# Antibody side chains against a DUF2019 protein

The target is a DUF2019 domain-containing protein from Aurantimonadaceae.

Target sequence: MSSLSLKHLDSATVEELLEDYIRVSLRQHDFSLDGDFHAFNATVPRQIALEAELKRRDGDQRRALLRLFDHPKMQVQLNAARATRSAAPEASRRKLQEIAESRYYPMAADAGMSLHAWDQGIWKPD

Starting Fv, with heavy (HC) and light (LC) chains each numbered sequentially: VH: QVQLQQSGPELVKPGASVKISCKASGYTFTEEFMNWVKQRPGQGLEWIGRINPENGITNYSEKFKGKATLTADKSSSTAYMHLSSLTSVDSAVYFCARSGSEGLLFPVLAYWGQGTSVTVSS VL: DILLTQSPAILSVSPGERVSLSCRASQSTLGDLHWYQQRTNGSPRPLIKYQKTLDSGIPSRFSGSGSGTDFTLNINSVESEDIADYFCQQLLFGLRTFGAGTKLELK

All structures and binding effects here are model predictions, not experimental measurements.

## 1. HC F33R

HC F33, in CDR-H1, rests against target H71 and P72. What happens when arginine takes its place?

The design ranks far lower than its parent, the starting antibody, and has no reliable pose. A flexible, charged side chain probably makes a poor substitute for a ring against this loop.

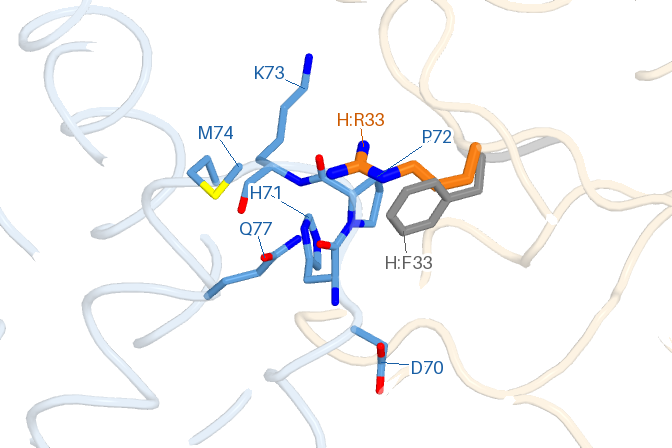
HC F33R laid onto the parent's pose near target H71 and P72, with the old side chain gray, the new one orange and target residues blue. Throughout, dashed lines are the polar contacts of just the one model drawn; the text counts only contacts that most of the models share.

## 2. LC L91P

LC L91, in CDR-L3, lies against target D70. How does proline fare here?

Predicted binding is much weaker, and the model cannot place the antibody with confidence. Proline may both shorten the reach toward D70 and distort the CDR backbone.

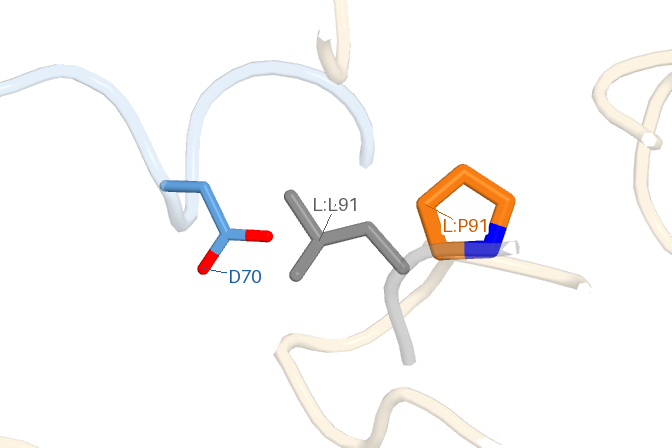
LC L91P beside target D70.

## 3. HC E54T/LC G31D

HC E54, in CDR-H2, forms a salt bridge with target K73, while LC G31, in CDR-L1, grazes target R67. What comes of removing one acid and adding another?

The pair ranks far lower, with an uncertain pose. Threonine cannot keep the salt bridge, and aspartate may crowd the glycine's space; either could be responsible.

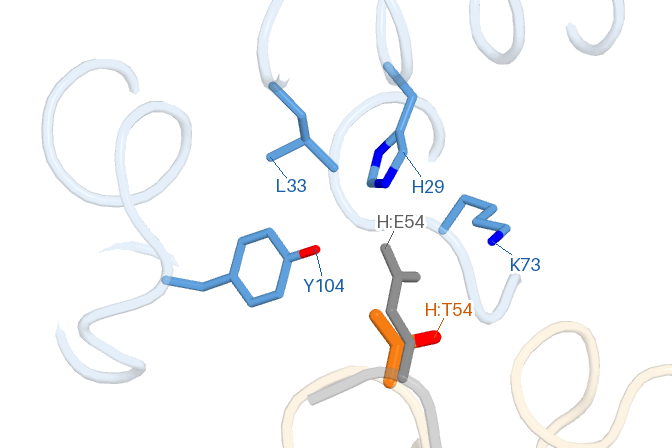
HC E54T with target H29, L33, K73 and Y104.

## 4. HC R50Y/F106T

HC R50, in CDR-H2, pairs with target D70 but also sits near the like charge of target K95. HC F106, in CDR-H3, covers target H71 and P72. Is trading both a gain or a loss?

This design is predicted to bind much more weakly and finds no convincing pose. Giving up a salt bridge and an aromatic contact together likely outweighs any relief from repulsion.

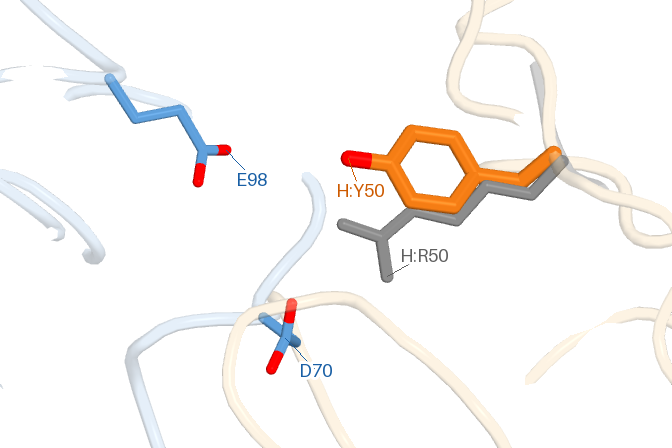
HC R50Y laid onto the parent's pose near target D70 and E98.

## 5. LC Q51D

LC Q51, in CDR-L2, makes no lasting contact with the target. Does an acid here matter?

It does: the design ranks lower, and its placement becomes unreliable. The contacts offer no explanation.

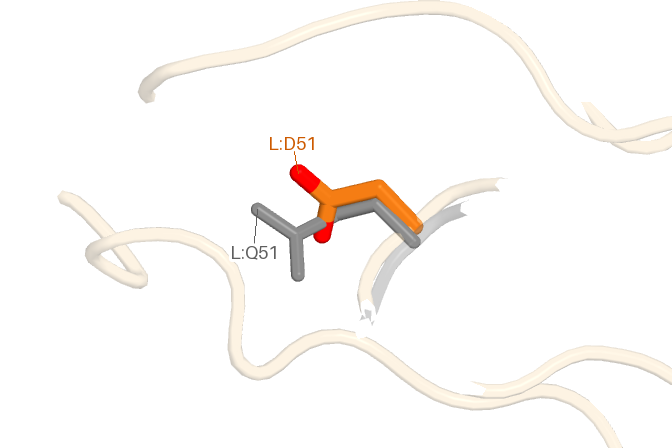
LC Q51D, with no target residue close enough to draw.

## 6. HC F33Y/E54P

HC F33 leans on target H71 and P72, and HC E54 pairs with target K73. What do tyrosine and proline do in their places?

Together they rank far lower, leaving no trustworthy pose. Proline removes the charge and constrains CDR-H2, a plausible cause, but this design cannot separate it from the tyrosine.

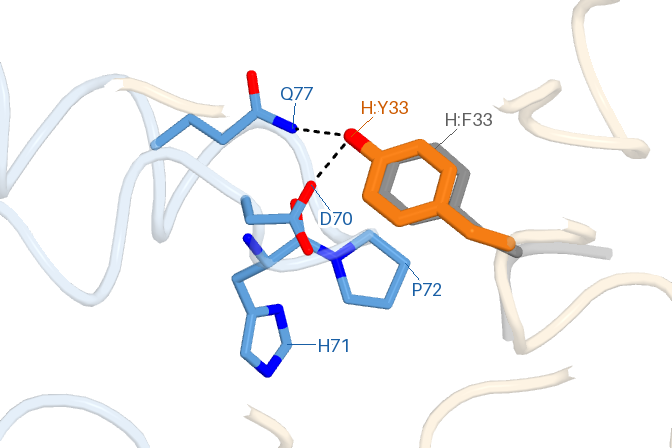
HC F33Y with target D70, H71, P72 and Q77.

## 7. HC S101L

HC S101, in CDR-H3, has no steady partner on the target. What would a larger, hydrophobic side chain do?

The antibody is predicted to bind much more weakly, with no dependable pose. No lost contact accounts for this, though leucine might crowd the interface or reshape the loop.

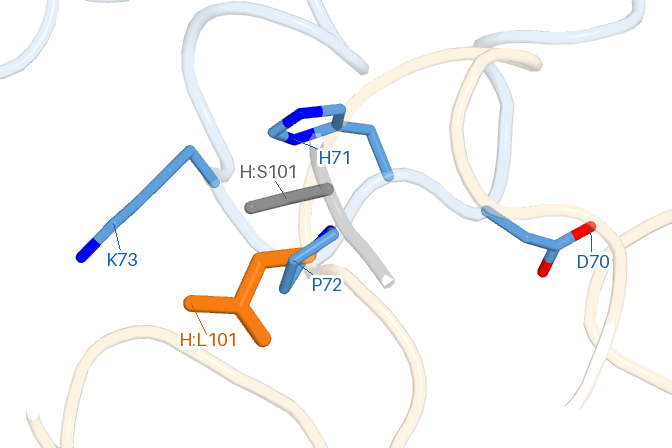
HC S101L laid onto the parent's pose near target D70, H71, P72 and K73.

## 8. HC I57Q/LC L30I

HC I57, in CDR-H2, touches target S102 and Y104, while LC L30, in CDR-L1, meets target R63 and L66. How does a polar swap combine with a conservative one?

The design ranks higher and becomes the parent. HC Q57 lies against target M74 and hydrogen-bonds to target Q77 and E98. LC I30 keeps the leucine's partners, while LC Y50 loses touch with target R67. The amide may suit its polar neighbours, but neither swap is tested alone.

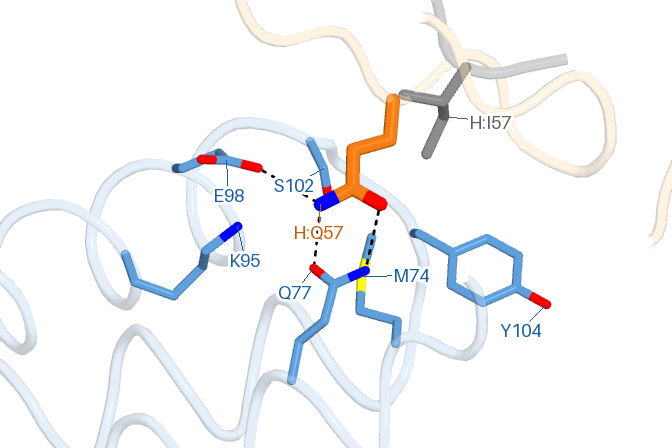
HC I57Q among target M74, Q77, E98, S102 and Y104.

## 9. HC Q57I/G103P

HC Q57 contacts target M74, Q77 and E98; HC G103, in CDR-H3, has no regular partner. What if isoleucine returns and the glycine becomes proline?

The result ranks far lower, and its pose is unresolved. Isoleucine cannot make the glutamine's hydrogen bonds, but the starting antibody accommodates it, so a stiffened CDR-H3 is also a suspect.

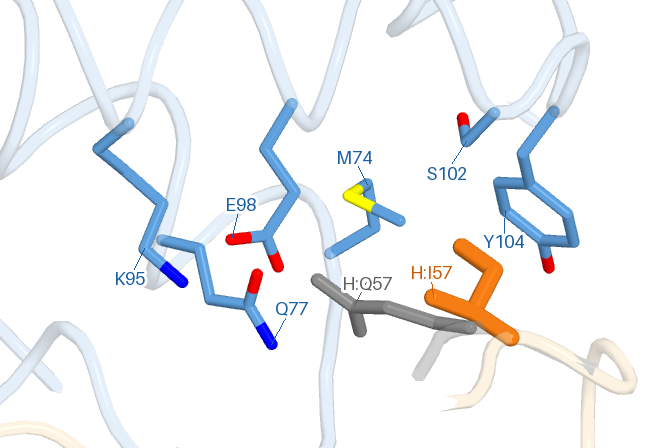
HC Q57I among target M74, Q77, E98, S102 and Y104.

## 10. HC N55F/LC L95I

HC N55, in CDR-H2, sits against target Y104, and LC L95, in CDR-L3, brushes target D70. Which way do these swaps move the prediction?

Toward weaker binding. HC F55 touches both target M74 and Y104, while LC I95 has no consistent contact. The added packing does not explain the decline, which could stem from either swap.

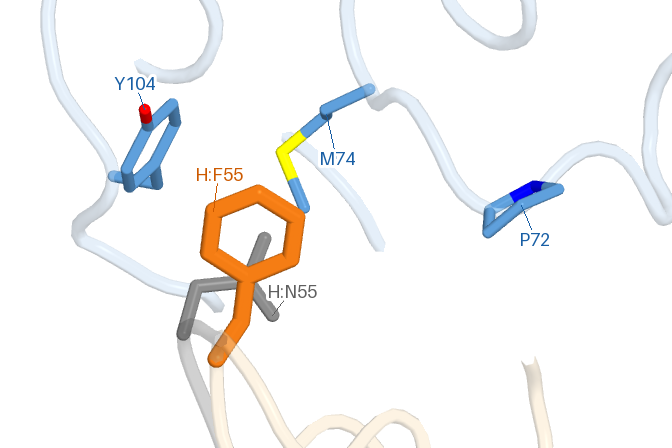
HC N55F with target P72, M74 and Y104.

## 11. HC F33L

In this parent, HC F33 rests on target P72. How does leucine compare with the ring?

It ranks lower. Leucine still reaches P72, but HC R50 loses its salt bridge to target D70, and HC Q57 its hydrogen bond to target E98. LC R96 now pairs with D70, and HC L104 gains contact with target R23, apparently without compensating. The ring may help position its neighbours.

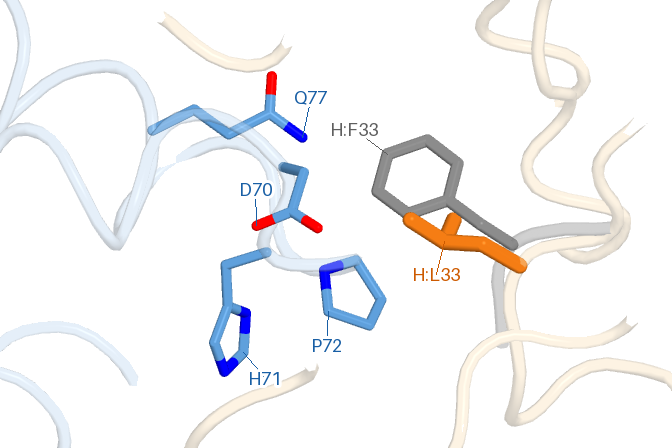
HC F33L with target D70, H71, P72 and Q77.

## 12. HC F33L/N55Q

HC F33 touches target P72, and HC N55 touches target Y104. What happens when the leucine swap comes with a longer amide?

Predicted binding becomes much weaker, and no pose is reliable. Leucine alone costs less, suggesting that glutamine adds a penalty here, perhaps by fitting poorly beside Y104.

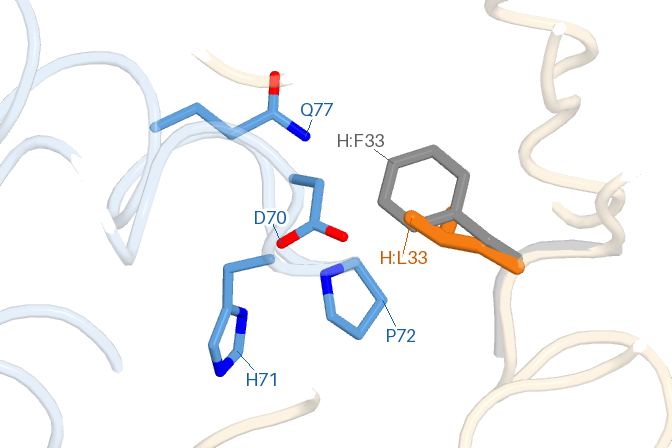
HC F33L, from the paired swap, with target D70, H71, P72 and Q77.

## 13. HC F33Y/LC L92E

HC F33 lies on target P72, whereas LC L92, in CDR-L3, has no stable contact. What do a hydroxyl and an acid bring?

The design ranks far higher and becomes the parent. HC Y33 nestles against target D70, H71 and P72, hydrogen-bonding to the backbone of the first two and to target Q77. LC E92 only skims D70.

Elsewhere, backbone hydrogen bonds link LC T29 to target R63 and LC F93 to target D70, and LC I30 reaches target R67. HC R50 moves clear of target K95 and loses its packing on D70, while HC Q57 leaves target M74.

Tyrosine plausibly helps by keeping the ring and adding polar anchors, though the glutamate's share is unknown. This also casts suspicion on the proline in design 6, which had a different parent.

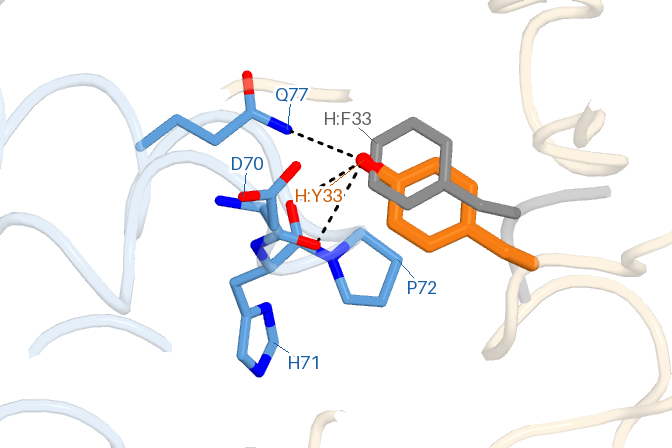
HC F33Y with target D70, H71, P72 and Q77.

## 14. HC E31D

HC E31, in CDR-H1, makes only glancing contact with target P72 and K73. Does shortening it by one carbon change anything?

Yes: the design is predicted to bind more tightly and becomes the parent. HC D31 settles against K73 in a salt bridge, and HC E54 gains a hydrogen bond to target H29. With charge unchanged, the shorter side chain probably positions its carboxylate better.

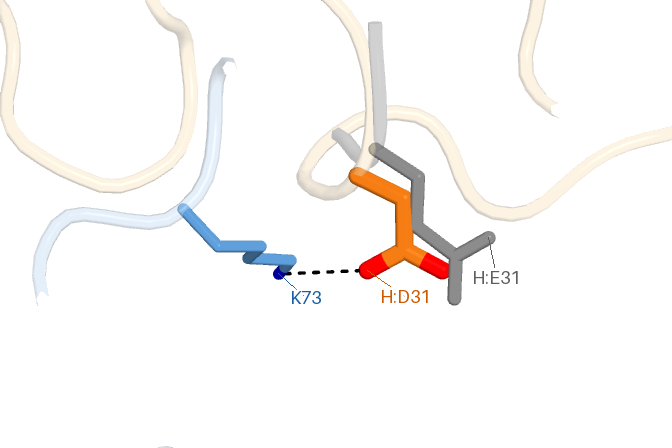
HC E31D beside target K73.

## 15. HC Y33F/L104Q

HC Y33 contacts target D70, H71, P72 and Q77, while HC L104, in CDR-H3, lies on target E19 and I22. What follows from removing the hydroxyl and making the leucine polar?

The design ranks lower, so the parent stays. HC F33 keeps only P72, and HC Q104 finds no lasting partner. HC Q57 regains hydrogen bonds to target Q77 and E98, but HC R50 again approaches target K95, and LC I30 loses target R67. Both the missing hydroxyl and the lost hydrophobic contact could contribute.

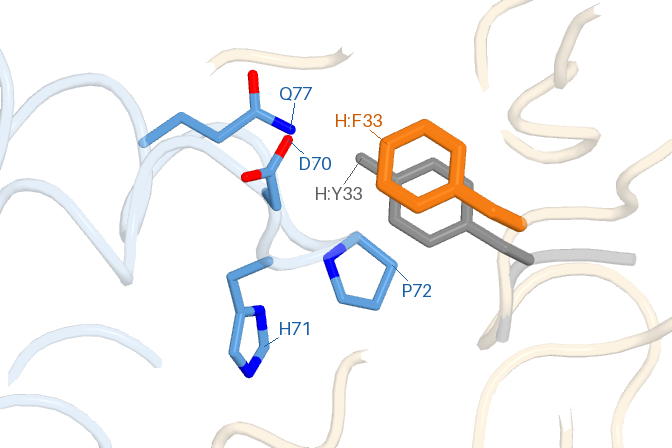
HC Y33F with target D70, H71, P72 and Q77.

## What the predictions favor

The best is design 14, carrying HC E31D/F33Y/I57Q and LC L30I/L92E. It ranks far above the starting antibody, with a confidently modelled interface.

Final sequence: VH: QVQLQQSGPELVKPGASVKISCKASGYTFTDEYMNWVKQRPGQGLEWIGRINPENGQTNYSEKFKGKATLTADKSSSTAYMHLSSLTSVDSAVYFCARSGSEGLLFPVLAYWGQGTSVTVSS VL: DILLTQSPAILSVSPGERVSLSCRASQSTIGDLHWYQQRTNGSPRPLIKYQKTLDSGIPSRFSGSGSGTDFTLNINSVESEDIADYFCQQLEFGLRTFGAGTKLELK

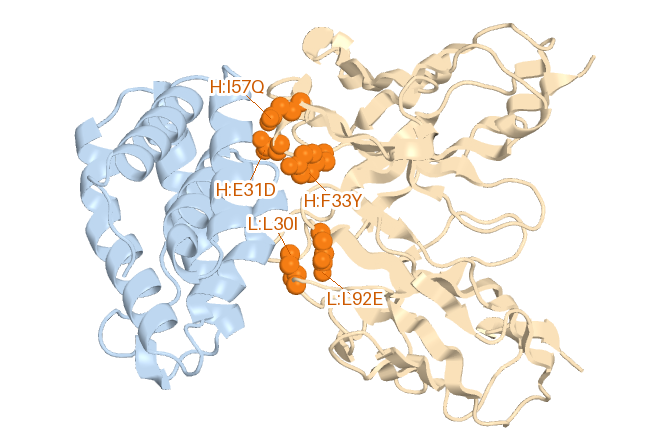
The final complex, with the target pale blue, the binder pale orange and side chains that differ from the start as orange spheres.

The predictions favor a binder centred on target D70 through K73. Tyrosine at HC 33 supplies both a ring and hydrogen bonds. Target D70 pairs with HC R50, touches LC L91 and hydrogen-bonds to the backbone of LC F93 and G94, while HC N52 bonds to the backbone of target P72. Acids suit the target's basic residues: HC D31 and E54 at K73, and LC D32 at R67.

Hydrophobic side chains cover the neighbouring helices: HC L104 on target E19 and I22, LC I30 on target L66 and R67, and LC F93 on target L66, F69 and A91. HC N55 supplies a compact amide beside target Y104. HC Q57 has no steady final contact, so its role is less certain.

The predictions argue against arginine or leucine at HC 33, proline at LC 91, leucine at HC 101 and aspartate at LC 51. On the less direct evidence of paired swaps, they also discourage other CDR prolines, larger side chains at HC 55, loss of the charges at HC 50 and 54, and polar replacements at HC 104 and 106.